The target is a BON domain-containing protein from the bacterial family Chitinophagaceae, possibly just one domain of it. The site spans a helix carrying acidic and hydrophobic side chains, the end of another helix with its following loop, and a nearby strand.

Target sequence: MSSSDFDKHSEELQEKVRLSREAFEIATQLGMKLRTRFQIADLNVAATIQQELVITGRIKSETEREEIMQFLYTEMPGWHINLNLSSVQE

Starting nanobody (VHH): QVQLQESGGGLVQAGGSLRLSCAAAGRPLSSYNVGWFRQAPGKEREFVGTMRQINDRTYYADSVKGRFIISRDNAKNTVYLQMNSLKPEDTAVYYCAATESLLRGPSSYSYWGQGTQVTVSS

The predicted pose of the binder on its target:
């Protein structure tokens, strides 16, 4: 591995670390916003460096699921959203 | 803490170009993630694009990707939106906004300009 190749590899690793920190912060901030705006029991939010969001929890109805999905599209354009909410009524 | 002022809006023919400016006072724009949003009459405010504070990495809405370019001049404390290949559906009031948040929605932006009108005629 040449010196130039080593430097490029090191920069790629540093970028992945940076992206991981940002993903964690995104999940934290988004989780706080979701708890403020919706009634979601056992809410968990995870974010990946591939710009994927995984959201789990329990809601009262499918109407709320649609509202939450629309909010997430507005809040995180460009992210892939995996919304795994279970409904007590359905 | 930071005051934002957009300029550069106006009337332009379809296919034309326009460059918007967002000048900041009070704090350096380099301390913020900067976003551009737009609002057409009767519609909700729409995300256009964002530039990250740390590495100037940009992200654009699919509707403007490849046509709009965000850039920054830290010496002038100004962010630009270069709009190329304009279409009538780009007609809107354009806003710049700043945030310390990593979320991209308008409710996550703390500081907003007053907006500048862009009208694209066919």
């Amino acid at each position: 591995m040449s010196s130039s190749d080593f430097d490029k590899h090191s920069e790629e690793l540093q970028e992945k670390v940076r992206l991981s920190r940002e993903a964690f912060e995104i999940a934290t901030q988004l989780g706080m916003k979701l708890r403020t705006r919706f009634q979601i029991a056992d809410l968990n939010v995870a974010a990946t460096i591939q710009q994927e969001l995984v959201i789990t929890g329990r809601i009262k109805s499918e109407t709320e699921r649609e509202e939450i999905m629309q909010f997430l599209y507005t809040e995180m354009p460009g992210w892939h959203i995996n919304l795994n909410l279970s409904s007590v009524q359905e | 803490q930071v005051q934002l002022q957009e300029s550069g809006g106006g009337l332009v023919q379809a296919g034309g170009s326009l460059r918007l400016s967002c000048a900041a006072a009070g704090r350096p724009l380099s301390s913020y993630n900067v976003g551009w949003f737009r609002q057409a009459p009767g519609k909700e405010r729409e995300f256009v694009g964002t530039m990250r504070q740390i590495n100037d990495r940009t992200y654009y809405a699919d509707s403007v990707k490849g046509r709009f370019i965000i850039s920054r001049d830290n010496a002038k404390n100004t962010v630009y939106l270069q709009m190329n290949s304009l279409k009538p559906e780009d007609t809107a009031v354009y806003y710049c906004a700043a945030t310390e948040s990593l979320l991209r929605g308008p409710s996550s932006y703390s500081y907003w300009g007053q907006g500048t009108q862009v009208t694209v005629s066919s």

Numbering runs sequentially along each chain, not by an antibody scheme. The structures are computed, and every statement about binding is a prediction drawn from them, not a measurement.

At the start, the binder's CDR3 loop sets Leu102 and Leu103 against the target helix around Ile26, while Arg104 and Gly105 hydrogen-bond, backbone to backbone, with target Glu75. In CDR2, Arg52 and Arg57 form salt bridges with target Glu22 and Glu15. Each variant edits the best design so far, the incumbent, and is compared with it.

What happens when Gly105 goes to Phe and Ser107 to Asp, both in CDR3? The modelled interaction gets much weaker, with no reliable pose. Gly105 lay against the backbone of target Glu75, and Ser107 hydrogen-bonded to target Lys33, Arg37 and Glu75. A ring may crowd the first spot, and an aspartate may repel Glu75, but the two effects can't be separated.

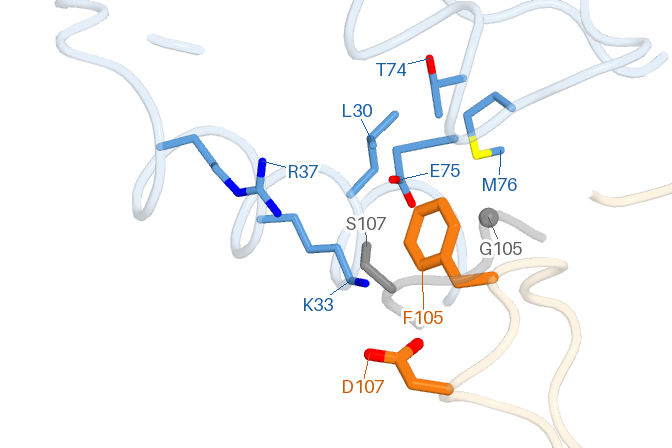
Gly105 to Phe and Ser107 to Asp near target Lys33, Arg37 and Glu75, with old side chains gray, new ones orange and target residues blue. The close-ups each come from a single predicted structure, whose polar contacts are dashed; the text follows the consensus of the predictions, so the two can differ.

How about Tyr59 to Met in CDR2, with Gly105 to Leu? The predicted effect is strongly negative, and the binder's placement becomes uncertain. Tyr59 rested on target Pro77 and Gly78 and hydrogen-bonded to the Gly78 backbone. Methionine lacks both ring and hydroxyl, though the added bulk at 105 could equally be responsible.

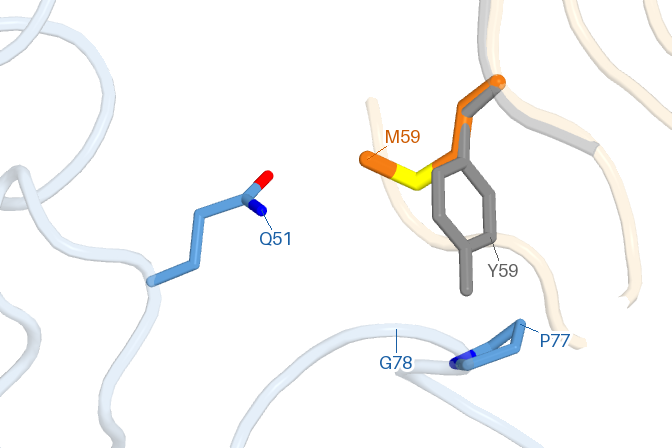
Tyr59 to Met, overlaid on the earlier pose, with target Gln51, Pro77 and Gly78.

What does Ser101 to Tyr in CDR3 do alongside Gly105 to Asn? The pair is expected to reduce affinity sharply, and no convincing complex emerges. Ser101 hydrogen-bonded to target Gln29, a job the much longer tyrosine may not manage. Asparagine is fairly small, but it still puts a side chain where there was none.

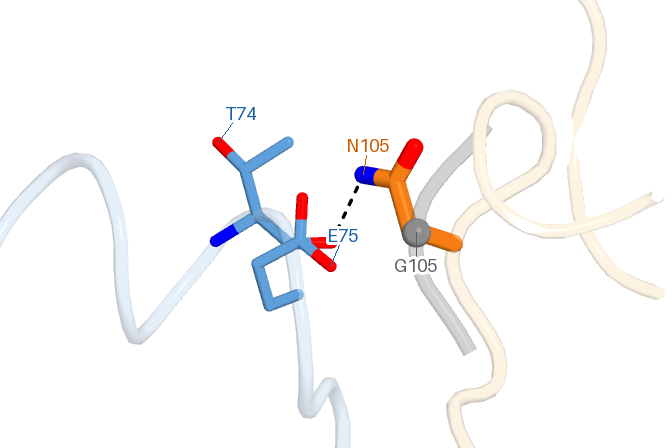
Gly105 to Asn beside target Thr74 and Glu75.

And Gly105 to Lys by itself? The modelled interaction is far weaker, so changing this position alone is enough to lose a dependable pose. Lysine might seem a natural partner for target Glu75, but the glycine's bond was to the backbone. That close approach probably needs glycine's small size or its freedom to bend.

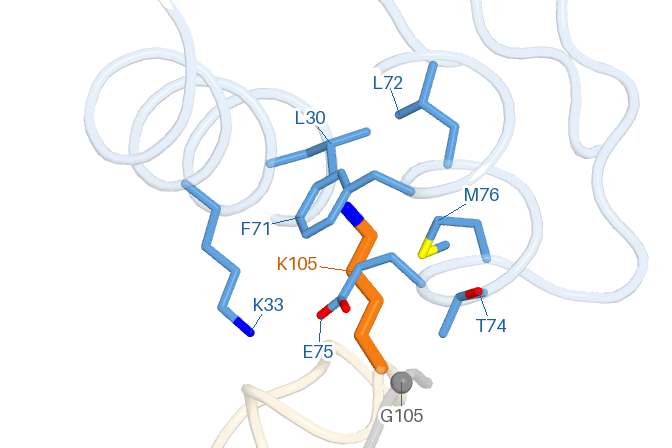
Gly105 to Lys, overlaid on the earlier pose, with target Leu30, Lys33, Glu75 and Met76.

Where do Arg57 to Asp in CDR2 and Leu103 to Phe in CDR3 lead? Predicted affinity falls steeply, and the model cannot settle on a pose. Aspartate puts like charges where Arg57 paired with target Glu15. Leu103 nestled among target Ile26, Gln29, Leu30, Lys33, Glu75 and Met76, a hollow that may not take a rigid ring. Either edit could explain the loss.

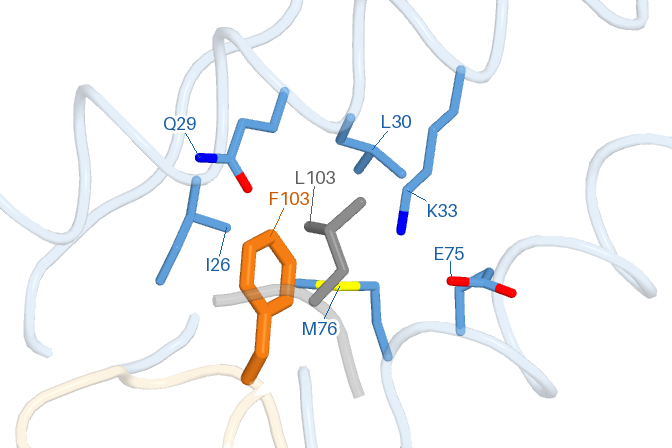
Leu103 to Phe among target Ile26, Gln29, Leu30, Lys33 and Met76.

What comes of Leu102 to Arg with Ser107 to Met? The predicted effect is heavily negative, again without a trustworthy pose. Leu102 lay along target Glu22, Glu25 and Ile26. Arginine would complement the acids but may cover the isoleucine poorly, while methionine removes the hydroxyl that reached toward target Lys33 and Glu75.

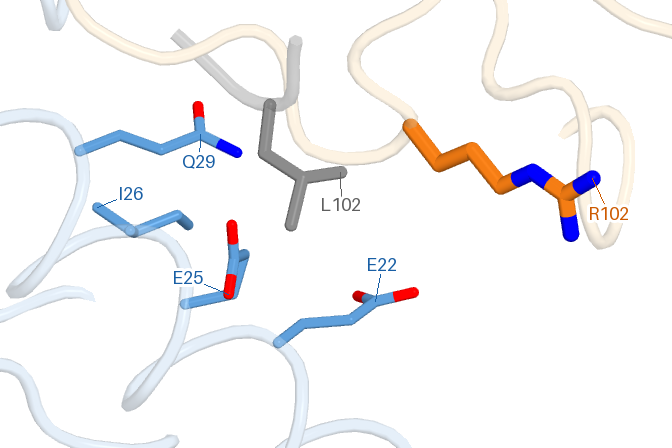
Leu102 to Arg, overlaid on the earlier pose, with target Glu22, Glu25, Ile26 and Gln29.

How does Arg52 to Trp fare with Ser101 to Thr? The modelled interaction weakens greatly. Trp52 only grazes target Glu22, and Thr101 hardly reaches target Gln29, so a salt bridge and a hydrogen bond are gone. The binder's Arg57 picks up Glu22, but Arg104 loses its backbone bond to target Glu75, suggesting that the disturbance spreads along the interface.

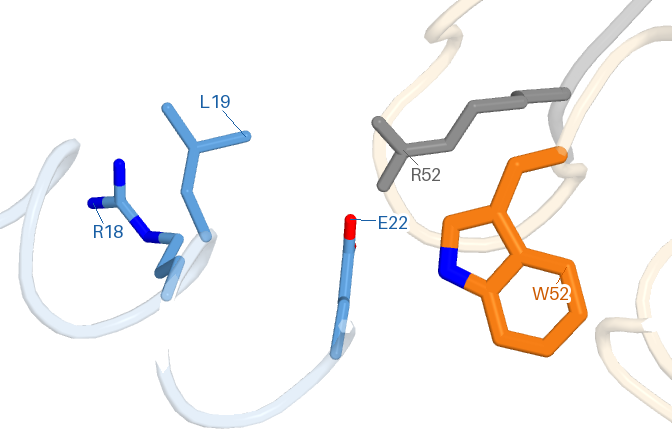
Arg52 to Trp near target Arg18, Leu19 and Glu22.

What does one extra methyl group do, in Ser108 to Thr in CDR3? It is expected to reduce affinity by a large margin. Ser108 hydrogen-bonded to target Lys33 and Glu75, whereas threonine merely leans on Lys33, and the binder's Leu103 loses touch with Glu75. The branch probably keeps the hydroxyl from its bonding position.

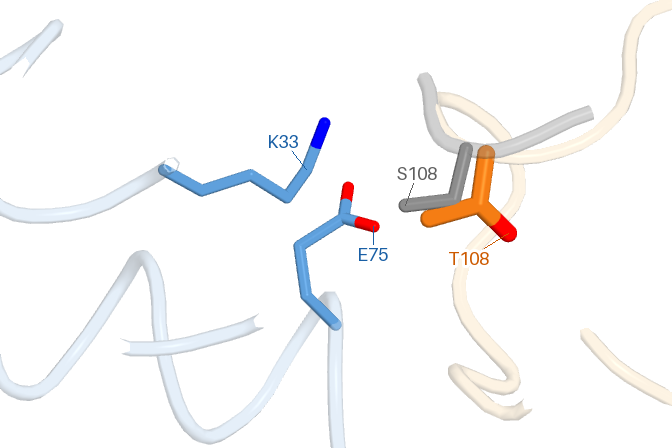
Ser108 to Thr with target Lys33 and Glu75.

What if Arg104 goes to Leu and Ser108 to Gly? The modelled interaction gets much weaker, and no pose is credible. Arg104 lay on target Pro77 and hydrogen-bonded to its backbone and to target Gln51. Leucine's side chain can make neither bond, and glycine drops the hydroxyl at 108, so neither edit can be singled out.

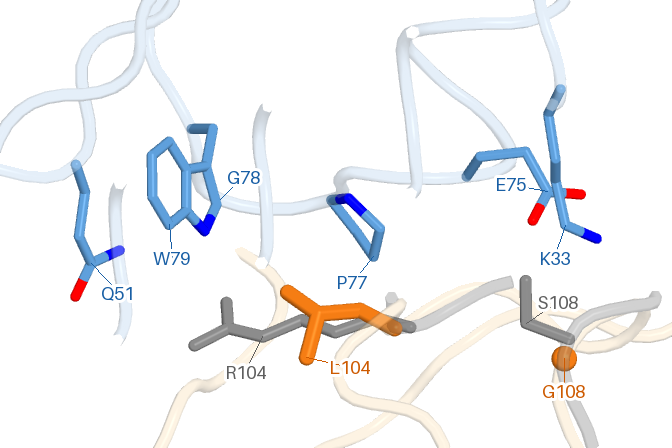
Arg104 to Leu and Ser108 to Gly near target Lys33, Gln51, Glu75 and Pro77.

And if Arg104 goes to Phe and Ser107 to Pro? The predicted effect is positive, and this variant becomes the incumbent. Phe104 keeps the backbone bond to target Glu75 and spreads over target Met76, Pro77 and Trp79, a hydrophobic patch well suited to a ring. Pro107 trades serine's hydrogen bonds for close contact with target Thr74 and Glu75, and may stiffen the loop.

CDR2 adjusts too: Arg57 leaves target Glu15 for Leu19, and Tyr59 moves from target Pro77 and Gly78 to Gln51. Several polar contacts thus prove replaceable, though the credit belongs to the two edits jointly.

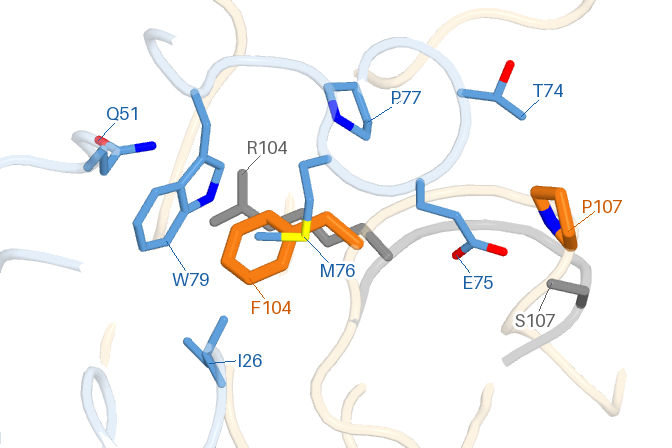
Arg104 to Phe and Ser107 to Pro with target Thr74, Glu75, Met76, Pro77 and Trp79.

What follows from Leu102 to Ile with Pro107 to Gly? Predicted affinity drops, so the incumbent stays. Ile102 covers much the same stretch of helix but lacks the backbone hydrogen bond to target Gln29, and Gly107 makes no lasting contact. The binder's Leu103 also slips off target Leu30, and Ser108 loses its bond to target Lys33, perhaps because the loop is looser.

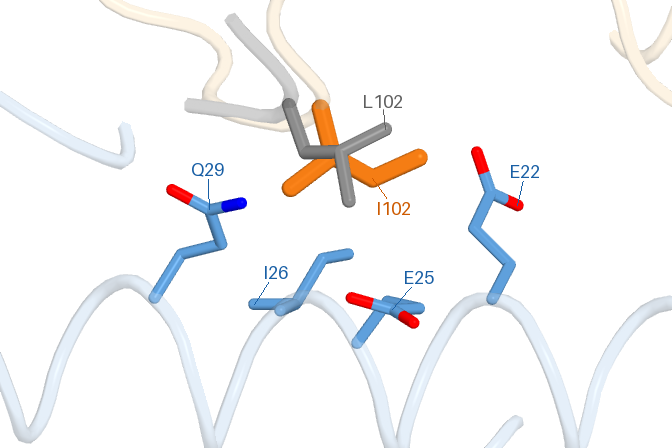
Leu102 to Ile along target Glu22, Glu25, Ile26 and Gln29.

How does Phe104 to Asn play out? The modelled interaction becomes far weaker, and the binder docks differently. Asn104 touches target Pro77 and hydrogen-bonds to its backbone, but gives up target Met76, Trp79 and the backbone bond to Glu75. This single edit suggests that the ring helps anchor the incumbent's pose.

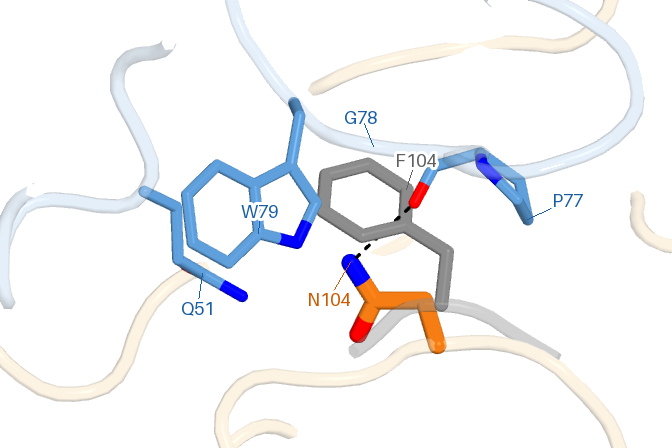
Phe104 to Asn, with the old binder overlaid on the new pose, near target Gln51, Pro77 and Trp79.

What about Leu102 to Pro? This edit is expected to enhance affinity, and it joins Phe104 and Pro107 in the new incumbent. Proline still sits against target Glu25, Ile26 and Gln29, although both it and the binder's Ser101 go without the earlier hydrogen bonds to Gln29. Meanwhile, the binder's Leu103 gains contact with target Ile26, and Ile54 with target Arg18 and Glu22. A compact, rigid residue may let both loops seat more snugly.

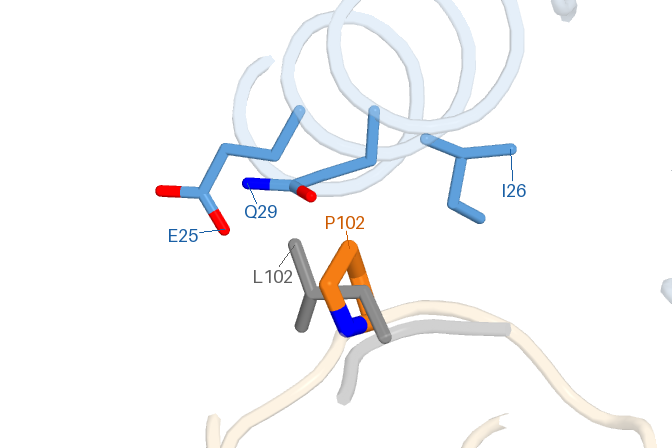
Leu102 to Pro against target Glu25, Ile26 and Gln29.

What is the effect of Arg52 to Asn? It is predicted to be strongly negative, leaving the pose in doubt. Asparagine can hydrogen-bond, but it is short and neutral, so it cannot reproduce the salt bridge to target Glu22.

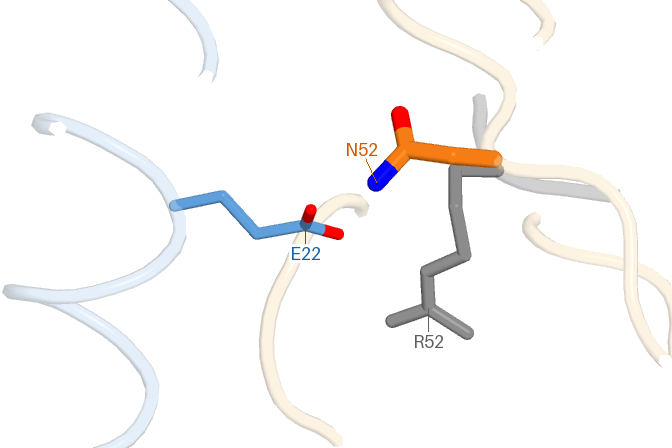
Arg52 to Asn, overlaid on the earlier pose, with target Glu22.

And Arg52 to Phe? The modelled interaction again weakens drastically, with no reliable placement. Phenylalanine restores bulk but offers target Glu22 no charge. Together with the asparagine and tryptophan variants, this points to the salt bridge as what matters here.

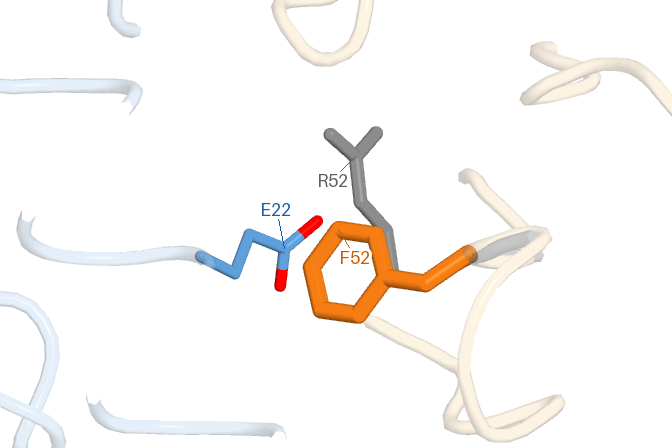
Arg52 to Phe, overlaid on the earlier pose, with target Glu22.

What happens with Ile54 to Ser in CDR2? Predicted affinity is essentially unchanged, and the incumbent stays. Serine scarcely reaches target Arg18 and Glu22, which isoleucine rested on, and the binder's Asn55 lets go of target Glu15. These contacts seem to contribute little.

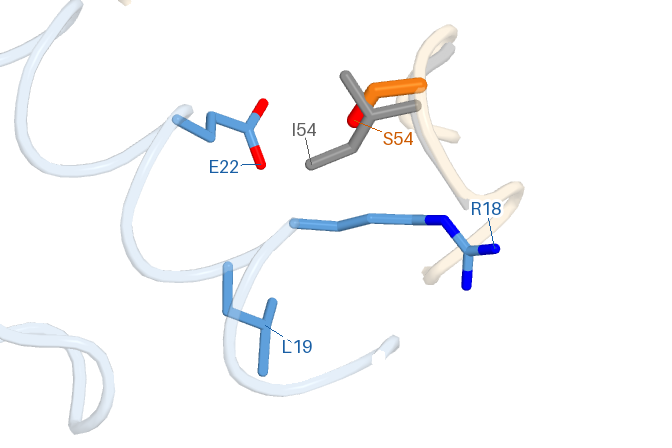
Ile54 to Ser near target Arg18, Leu19 and Glu22.

How does Gly105 to Arg do in the current loop? A large loss of affinity is predicted, with no dependable pose. Even with three nearby residues changed, the backbone contact with target Glu75 appears to leave no allowance for a side chain.

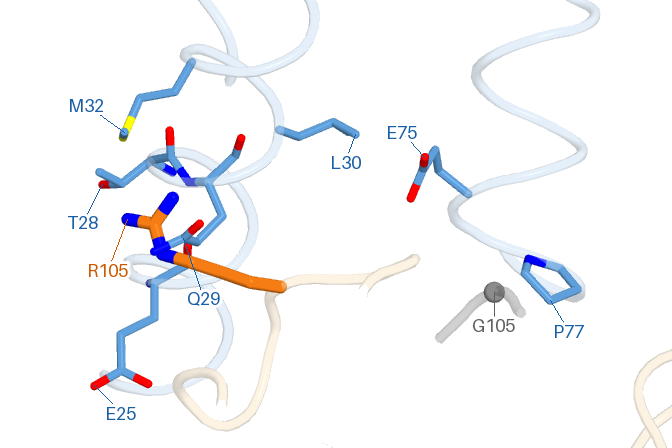
Gly105 to Arg, overlaid on the earlier pose, with target Gln29, Leu30, Glu75 and Pro77.

What do Asn55 to His and Tyr59 to Trp, both in CDR2, bring? The predicted effect is about neutral, and neither is carried forward. Asn55 hydrogen-bonded to target Glu15, while histidine bonds to target Glu22 and lies against Arg18 and Leu19. Trp59 rests on target Gln51 just as tyrosine did. The contacts seem to be exchanged for others of similar worth.

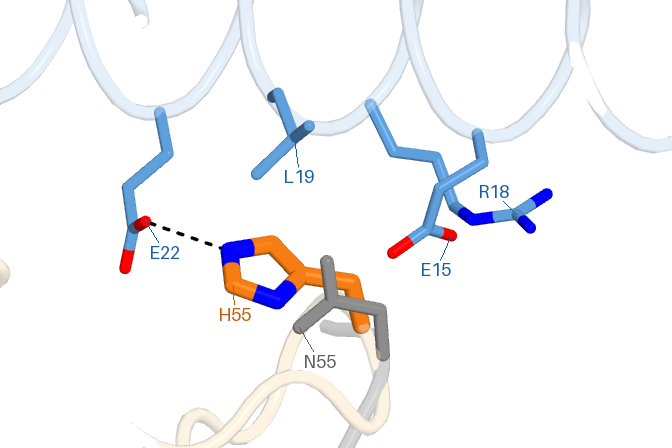
Asn55 to His with target Glu15, Arg18, Leu19 and Glu22.

The best design overall carries Leu102 to Pro, Arg104 to Phe and Ser107 to Pro. Its interface is modelled with confidence, and its predicted interaction is far stronger than the starting design's.

Final sequence: QVQLQESGGGLVQAGGSLRLSCAAAGRPLSSYNVGWFRQAPGKEREFVGTMRQINDRTYYADSVKGRFIISRDNAKNTVYLQMNSLKPEDTAVYYCAATESPLFGPPSYSYWGQGTQVTVSS

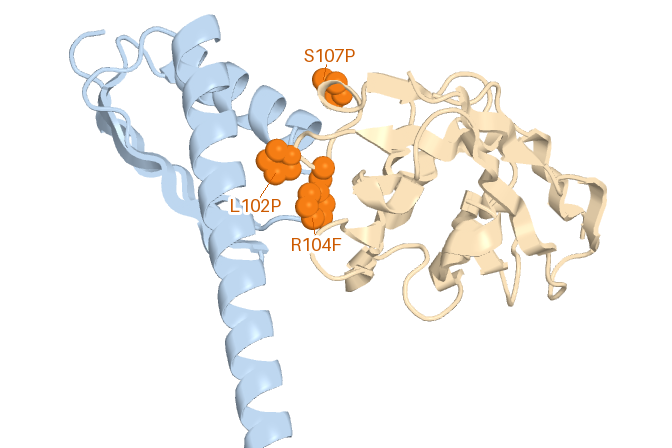
The whole final complex, with the target pale blue, the binder pale orange and side chains that differ from the start as orange spheres.

Against this target, the predictions favor a compact CDR3 with a hydrophobic center. That means an aromatic ring at 104 over target Met76, Pro77 and Trp79, and proline at 102 against the helix. Leu103 fills the hollow by target Ile26 and Leu30, and Pro107 lies on target Thr74 and Glu75, though neither position is tested alone.

They also favor keeping three polar anchors: Arg52 for the salt bridge to target Glu22, Gly105 for the backbone bond to target Glu75, and Ser108 for hydrogen bonds to target Lys33 and Glu75. The changes to avoid are a side chain at 105, a neutral residue at 52, a branch at 108 and a small polar residue at 104. Binder positions 54, 55 and 59 look more forgiving, but the edits tried there bring no predicted gain.